Researcher: The site on this heme NO binding domain-containing protein from Gammaproteobacteria is largely helical and greasy, with charged residues scattered through it. How does an 80-residue minibinder cover the hydrocarbon while accommodating the charges?

The target: MIGIIQKVLMDLLVSTGGESLKQSVLQHAGLPPDMHFRIDQNYSDIDCLKLIDAAVVETGLSANEVYALYATAFINQVRDLFPRFFEISKTSEEFLMRQATVHAVMASGLQHSEDRKQVTDKFSATQLSPRLVRIDYRSPNLLCGLFKALVHEVSSIYNETVSISCTRCVKEGQSECSFNLQWPQSKSDQHQHVKIKVINPDD

The starting binder: QSFIDRLLEIFEDFEPPEEELKKGKKFLKKEFGFDFDDDDFDDEAIKILAILIFGGSFFGFDDGDLFQAYVKELKKYLNQ

Modeller: All the structures and binding effects here are computed estimates, and only experiments could confirm them.

Researcher: Binder K23, in helix 2, hydrogen-bonds to the backbone of target D80. Tell me plainly whether K23W helps or harms binding.

Modeller: Neither, really, in the prediction, so K23 stays. Tryptophan gives up that bond and only grazes target L81, apparently an even trade.

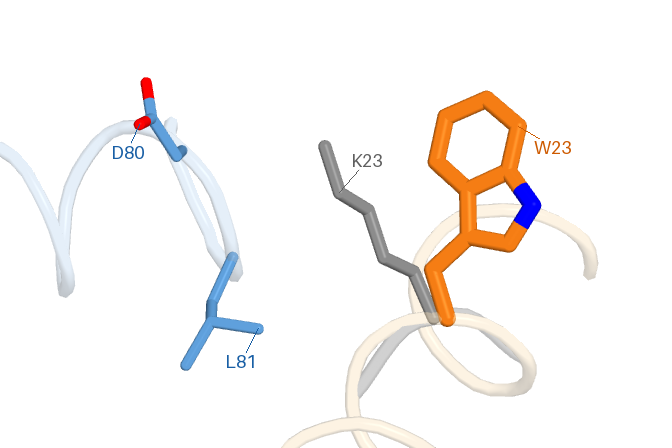
K23W near target D80 and L81, with the old side chain gray, the new one orange and target residues blue. Dashes in these pictures mark polar contacts in a single prediction; the text goes by what most predictions agree on, which may be fewer bonds.

Researcher: Binder E73, in helix 4, has no lasting target contact. Does E73K hurt binding?

Modeller: No, it is predicted to help, and this variant becomes the running best. Lysine lightly brushes target L110 and D115. A positive charge probably suits the neighborhood of that aspartate better than a negative one.

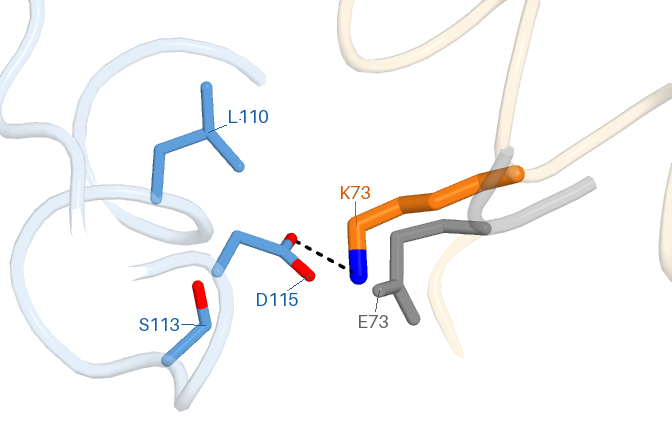
E73K with target L110, S113 and D115.

Researcher: Binder F61, in a loop, lies against target I5, F123, L143, L146, F147 and L150, and bonds backbone to backbone with I2. Is F61M a help, a hindrance or neither?

Modeller: A predicted hindrance, so F61 stays. Methionine keeps the backbone bond but loses F123, L143 and F147. The flexible chain likely fills this space less well than a ring.

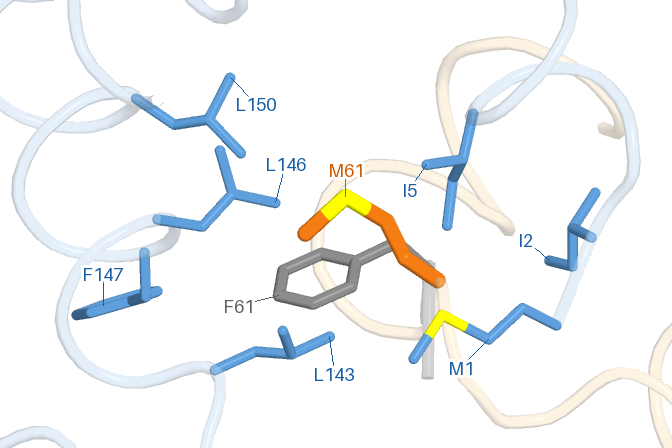
F61M among target I2, I5, L143, L146, F147 and L150.

Researcher: Binder loop residue F14 touches target F82, R84 and F85. G55, in helix 3, skims F85, Q99 and V102. Y70, in helix 4, touches M106 and L110 and hydrogen-bonds to the M106 backbone. Do F14V, G55L and Y70L together help or harm?

Modeller: They help in the model, and all carry forward. V14 trades target F82 for I88. L55 rests on F85, with a backbone hydrogen bond to Q99. L70 loses the tyrosine's bond but adds G109. Leucine may fill room that glycine left empty, though no replacement can take the credit alone.

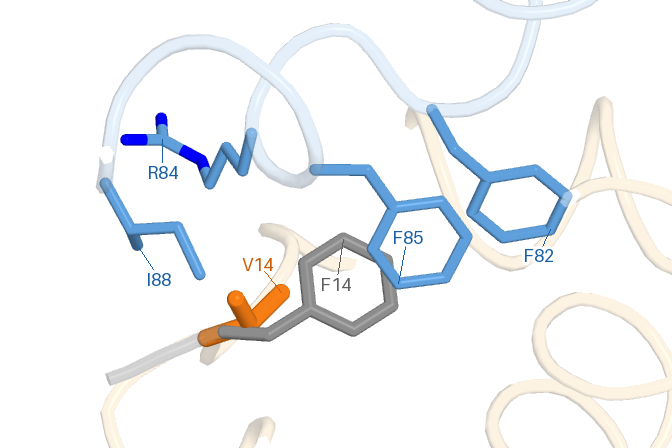
F14V with target F82, R84, F85 and I88.

Researcher: Binder F11, in helix 1, sits against target I88, R98 and V102. Does F11Y hurt?

Modeller: Yes, it hurts predicted binding and is dropped. Tyrosine keeps those neighbors, adds F85 and hydrogen-bonds to Q99, so its contacts don't explain the loss. Perhaps burying the hydroxyl costs more than the bond repays.

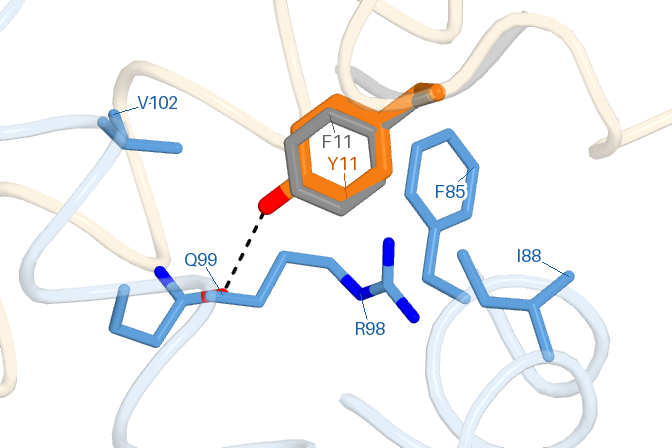
F11Y among target F85, I88, R98, Q99 and V102.

Researcher: Binder G64, in helix 4, is just within reach of target I2 and N42. Your verdict on G64A?

Modeller: Predicted binding is essentially unchanged, so glycine stays. Alanine meets I2, Q41 and N42, with a backbone hydrogen bond to N42, but binder I10 loses target V102 and V105. The changes may cancel.

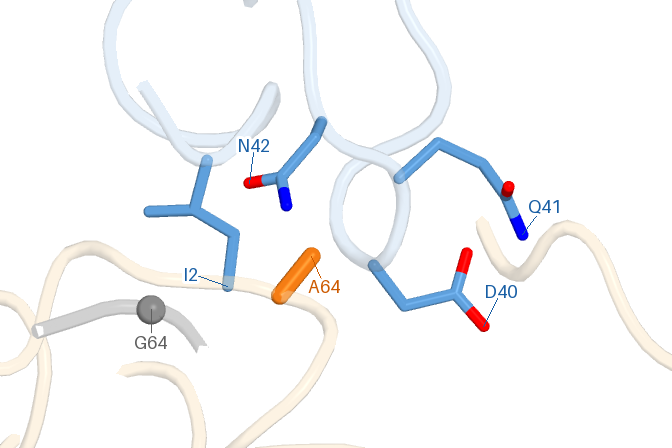
G64A near target I2, D40, Q41 and N42, with the old binder laid onto the new pose.

Researcher: Binder F58, in helix 3, nestles among target F74, I75, F86, F95 and V154, while A69, in helix 4, grazes L110. Tell me plainly whether F58M with A69D helps or harms.

Modeller: It helps, by the prediction, and this is the new running best. M58 retains only F74, I75 and F95, and D69 sits near the like charge of target D115. Those contacts don't explain the gain, and neither replacement is tested alone.

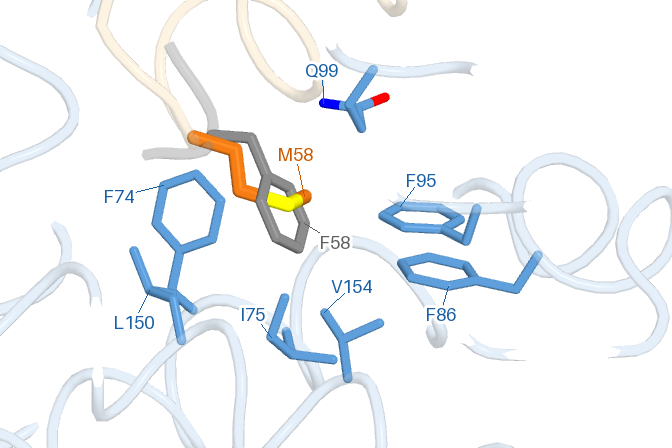
F58M with target F74, I75, F86, F95, Q99, L150 and V154.

Researcher: In the binder's loops, F32 touches target I39 and D40, and F59 reaches L96, Q99, F123, F147 and L150. Do F32Y and F59D hurt?

Modeller: Yes, predicted binding falls sharply, and both are dropped. Y32 keeps only I39, and D59 meets just H103 and F123. A charge replacing a ring in a greasy pocket is the likelier culprit, though the effects aren't separated.

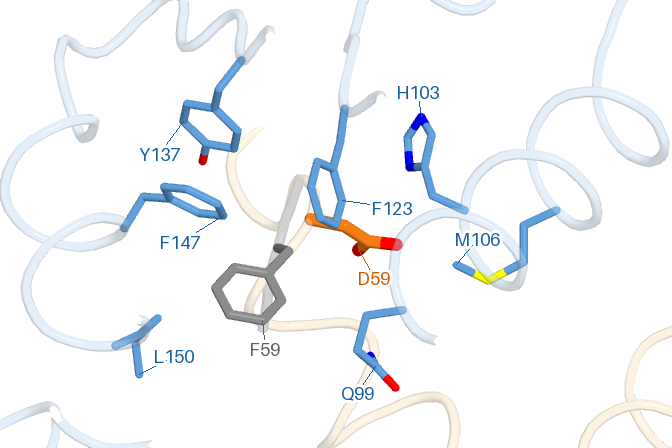
F59D with target Q99, H103, M106, F123, F147 and L150.

Researcher: Binder loop residue P16 skims target R84, F59 occupies that pocket, and L70 covers M106, G109 and L110. What is your verdict on P16Q, F59V and L70Q?

Modeller: A large predicted hindrance, so none is kept. Q16 reaches target F85, but Q70 hardly engages the leucine's partners. V59 touches Q99, H103 and F123, losing L96, F147 and L150. Valine is hydrophobic too, so size may matter there, although the other replacements could contribute.

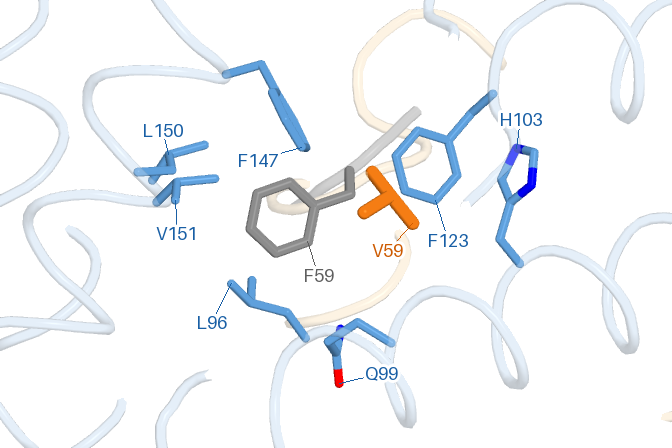
F59V with target L96, Q99, H103, F123, F147 and L150.

Researcher: Binder F3, in helix 1, touches target V105 and G109, loop residue P17 touches R84, and I51, in helix 3, touches F85. Do F3Y, P17F and I51L help or harm?

Modeller: They do great harm in the model and are discarded. Each keeps its partners, but the salt bridge from binder E20 to target R84 disappears. Losing the proline might reshape the loop leading to E20, though the cause is uncertain.

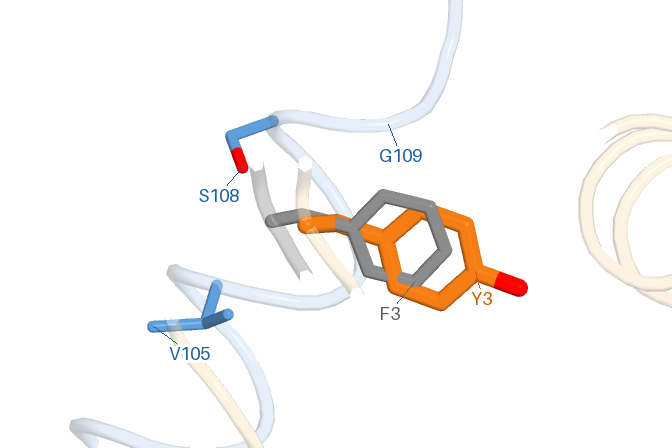
F3Y beside target V105, S108 and G109.

Researcher: Binder L55 contacts target F85 and Q99, D65 in helix 4 contacts N42, and L70 covers M106, G109 and L110. Do L55Y, D65S and L70F hurt?

Modeller: Yes, heavily, in the prediction, so the running best stands. Y55 adds F95, V102 and a hydrogen bond to the F85 backbone, while S65 loosens from N42. F70 loses G109, and binder K73 loses the hydrogen bond it now makes to that glycine's backbone. The rings may crowd the interface, but the blame can't be divided.

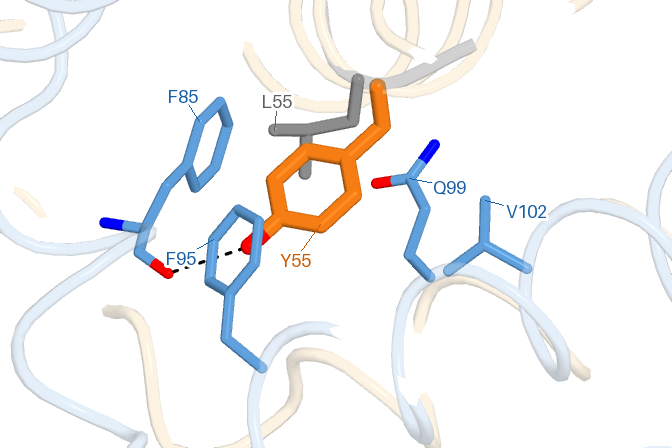
L55Y with target F85, F95, Q99 and V102.

Researcher: Binder P16 skims target R84, and F61 in the running best now lies against M106, L110 and V119. Are P16E and F61W a help, a hindrance or neither?

Modeller: A major hindrance, as computed, and neither is kept. E16 leans on R84, and W61 loses L110. Tryptophan may be too bulky, or the loop may need its proline.

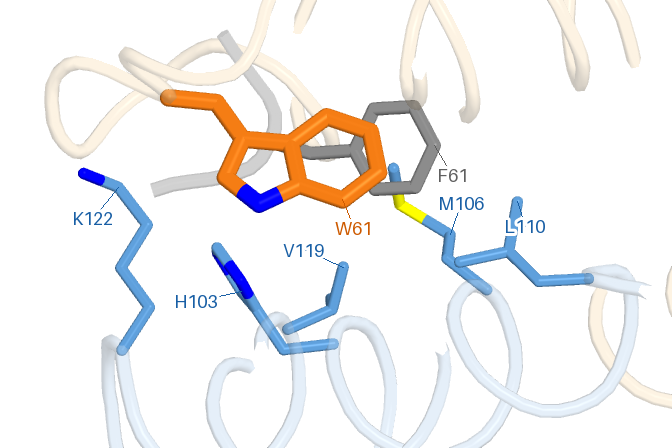
F61W with target H103, M106, L110, V119 and K122.

Researcher: Binder F27, in helix 2, rests against target Q77 and L81. Tell me plainly whether F27L helps or harms.

Modeller: It harms predicted binding, so F27 stays. Leucine reaches only L81, and backbone hydrogen bonds from binder K30, E31 and G33 to target R38, I39 and D40 vanish. The ring may brace that stretch against the target's loop.

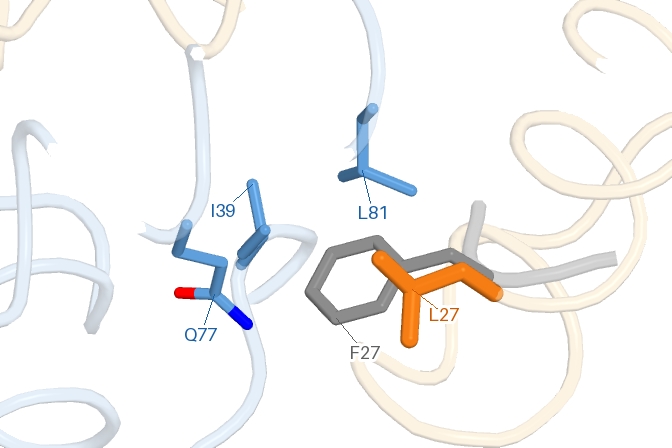
F27L with target I39, Q77 and L81.

Researcher: Does P16E hurt on its own, replacing the proline that grazes target R84?

Modeller: Yes, it is predicted to hurt and is dropped. Glutamate touches R84 without forming a salt bridge, and binder V14 and K47 lose target F85. Proline's rigidity probably positions the loop. The loss is smaller than with F61W included, suggesting that tryptophan adds its own penalty.

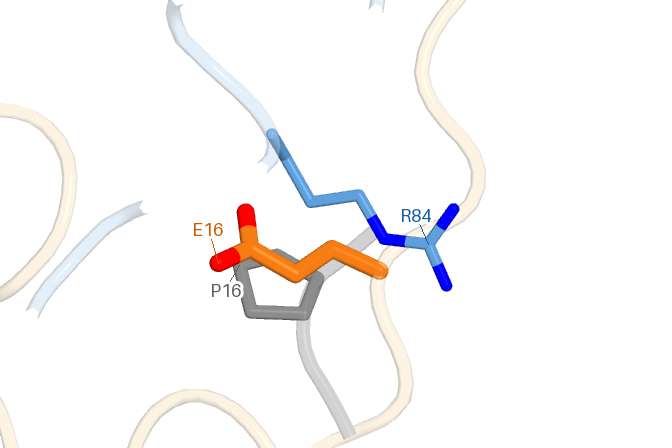
P16E beside target R84.

Researcher: Binder K73 touches target G109 and hydrogen-bonds to its backbone. Your verdict on K73F?

Modeller: A severe hindrance in the model, so lysine stays. Phenylalanine finds no stable contact. Like the original glutamate, it cannot donate a side-chain hydrogen bond to a backbone carbonyl, which may be why lysine is favored over both.

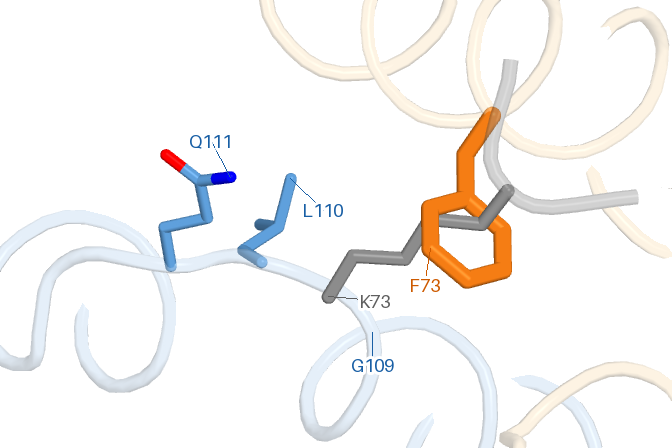
K73F near target G109, L110 and Q111.

Researcher: Binder R6, in helix 1, touches target V105. E31, in helix 2, salt-bridges to K7 and bonds backbone to backbone with I39. Loop residue D63 brushes I2, N42 and Q118. Do R6L, E31L and D63R help or harm?

Modeller: They harm predicted binding greatly, and none carries forward. L6 keeps V105, and R63 hydrogen-bonds to Q118. L31 still touches K7 and I39 but loses both polar links, a plausible cost that this variant doesn't isolate.

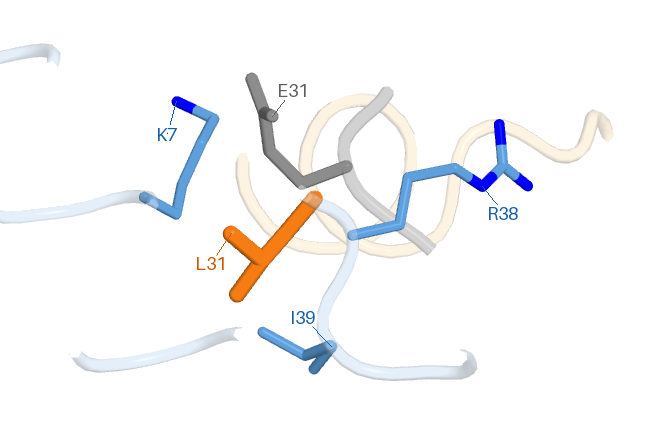
E31L with target K7, R38 and I39.

Researcher: Binder L7, in helix 1, meets target V102 and V105, and L70 covers M106, G109 and L110. Do L7Y and L70A hurt?

Modeller: Yes, the computed loss is large, and both leucines stay. Y7 adds M106, while A70 keeps only M106. Alanine probably leaves a gap, and tyrosine may crowd the helix.

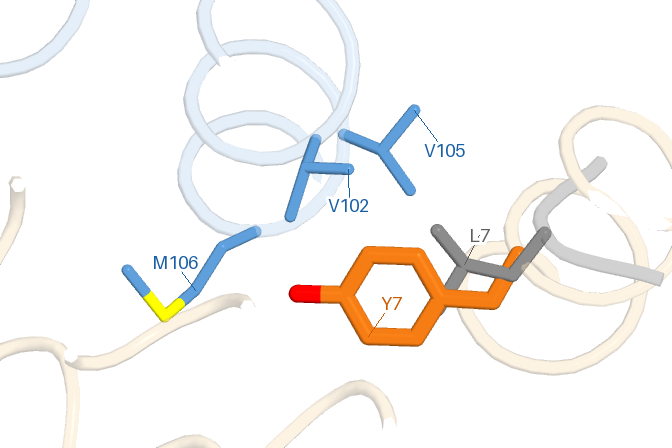
L7Y against target V102, V105 and M106.

Researcher: In binder helix 2, F27 touches target Q77 and L81, and L28 grazes I39. Loop residue F34 touches D40. What is your verdict on F27M, L28F and F34V?

Modeller: A large predicted hindrance, so all are dropped. F28 engages I39 and F82, but V34 loses steady contact and M27 loses Q77, as leucine did. That fits a preference for a ring at 27, without proving it responsible here.

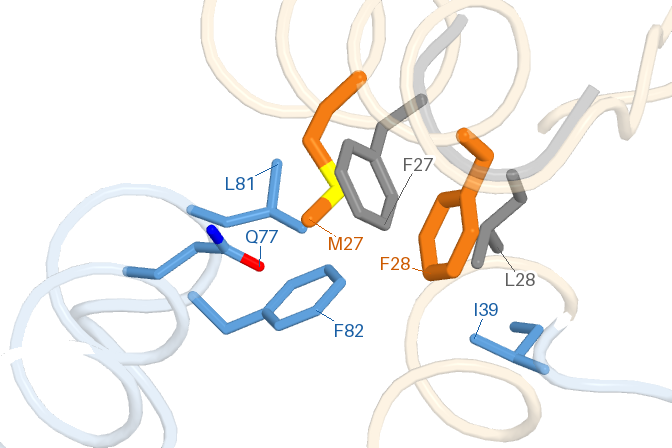
F27M and L28F with target I39, Q77, L81 and F82.

Researcher: Which design is best overall?

Modeller: The one carrying F14V, G55L, F58M, A69D, Y70L and E73K. It is predicted to bind far better than the start, with a confidently modelled interface.

Its sequence: QSFIDRLLEIFEDVEPPEEELKKGKKFLKKEFGFDFDDDDFDDEAIKILAILIFLGSMFGFDDGDLFQDLVKKLKKYLNQ

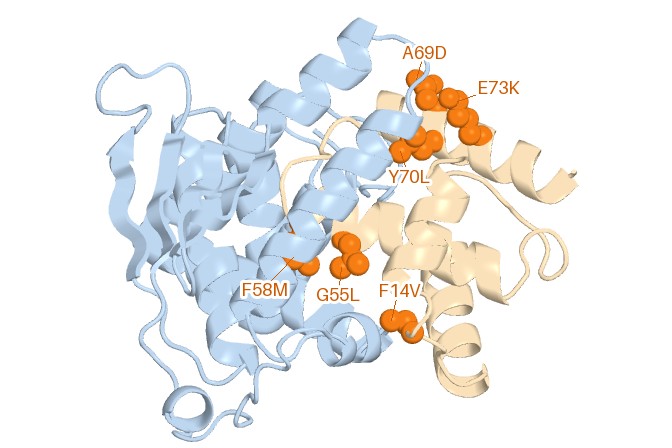
The whole final complex, target pale blue and binder pale orange, with side chains that differ from the start as orange spheres.

Researcher: What does this target want from a binder?

Modeller: The predictions favor a fitted hydrophobic center. Single replacements support phenylalanine at binder 11, against target I88, R98 and V102, at 27, against Q77 and L81, and at 61, which ends up against M106, L110 and V119. Combined variants suggest, less firmly, a ring at 59 for the F123, F147 and L150 pocket, leucines at 55 and 70, and room for valine at 14 and methionine at 58.

Around that center, the predictions favor proline at binder 16 and lysine at 73, bonding to the target's G109 backbone. The best design also pairs binder E20, E31 and D62 with target R84, K7 and K122, and holds target R38 through D40 by backbone hydrogen bonds.

They argue against shrinking those rings, putting charge or hydroxyls into greasy pockets, and swapping the lysine at 73 or the glutamate at 31 for hydrocarbon. Extra contacts alone are a poor guide to predicted binding.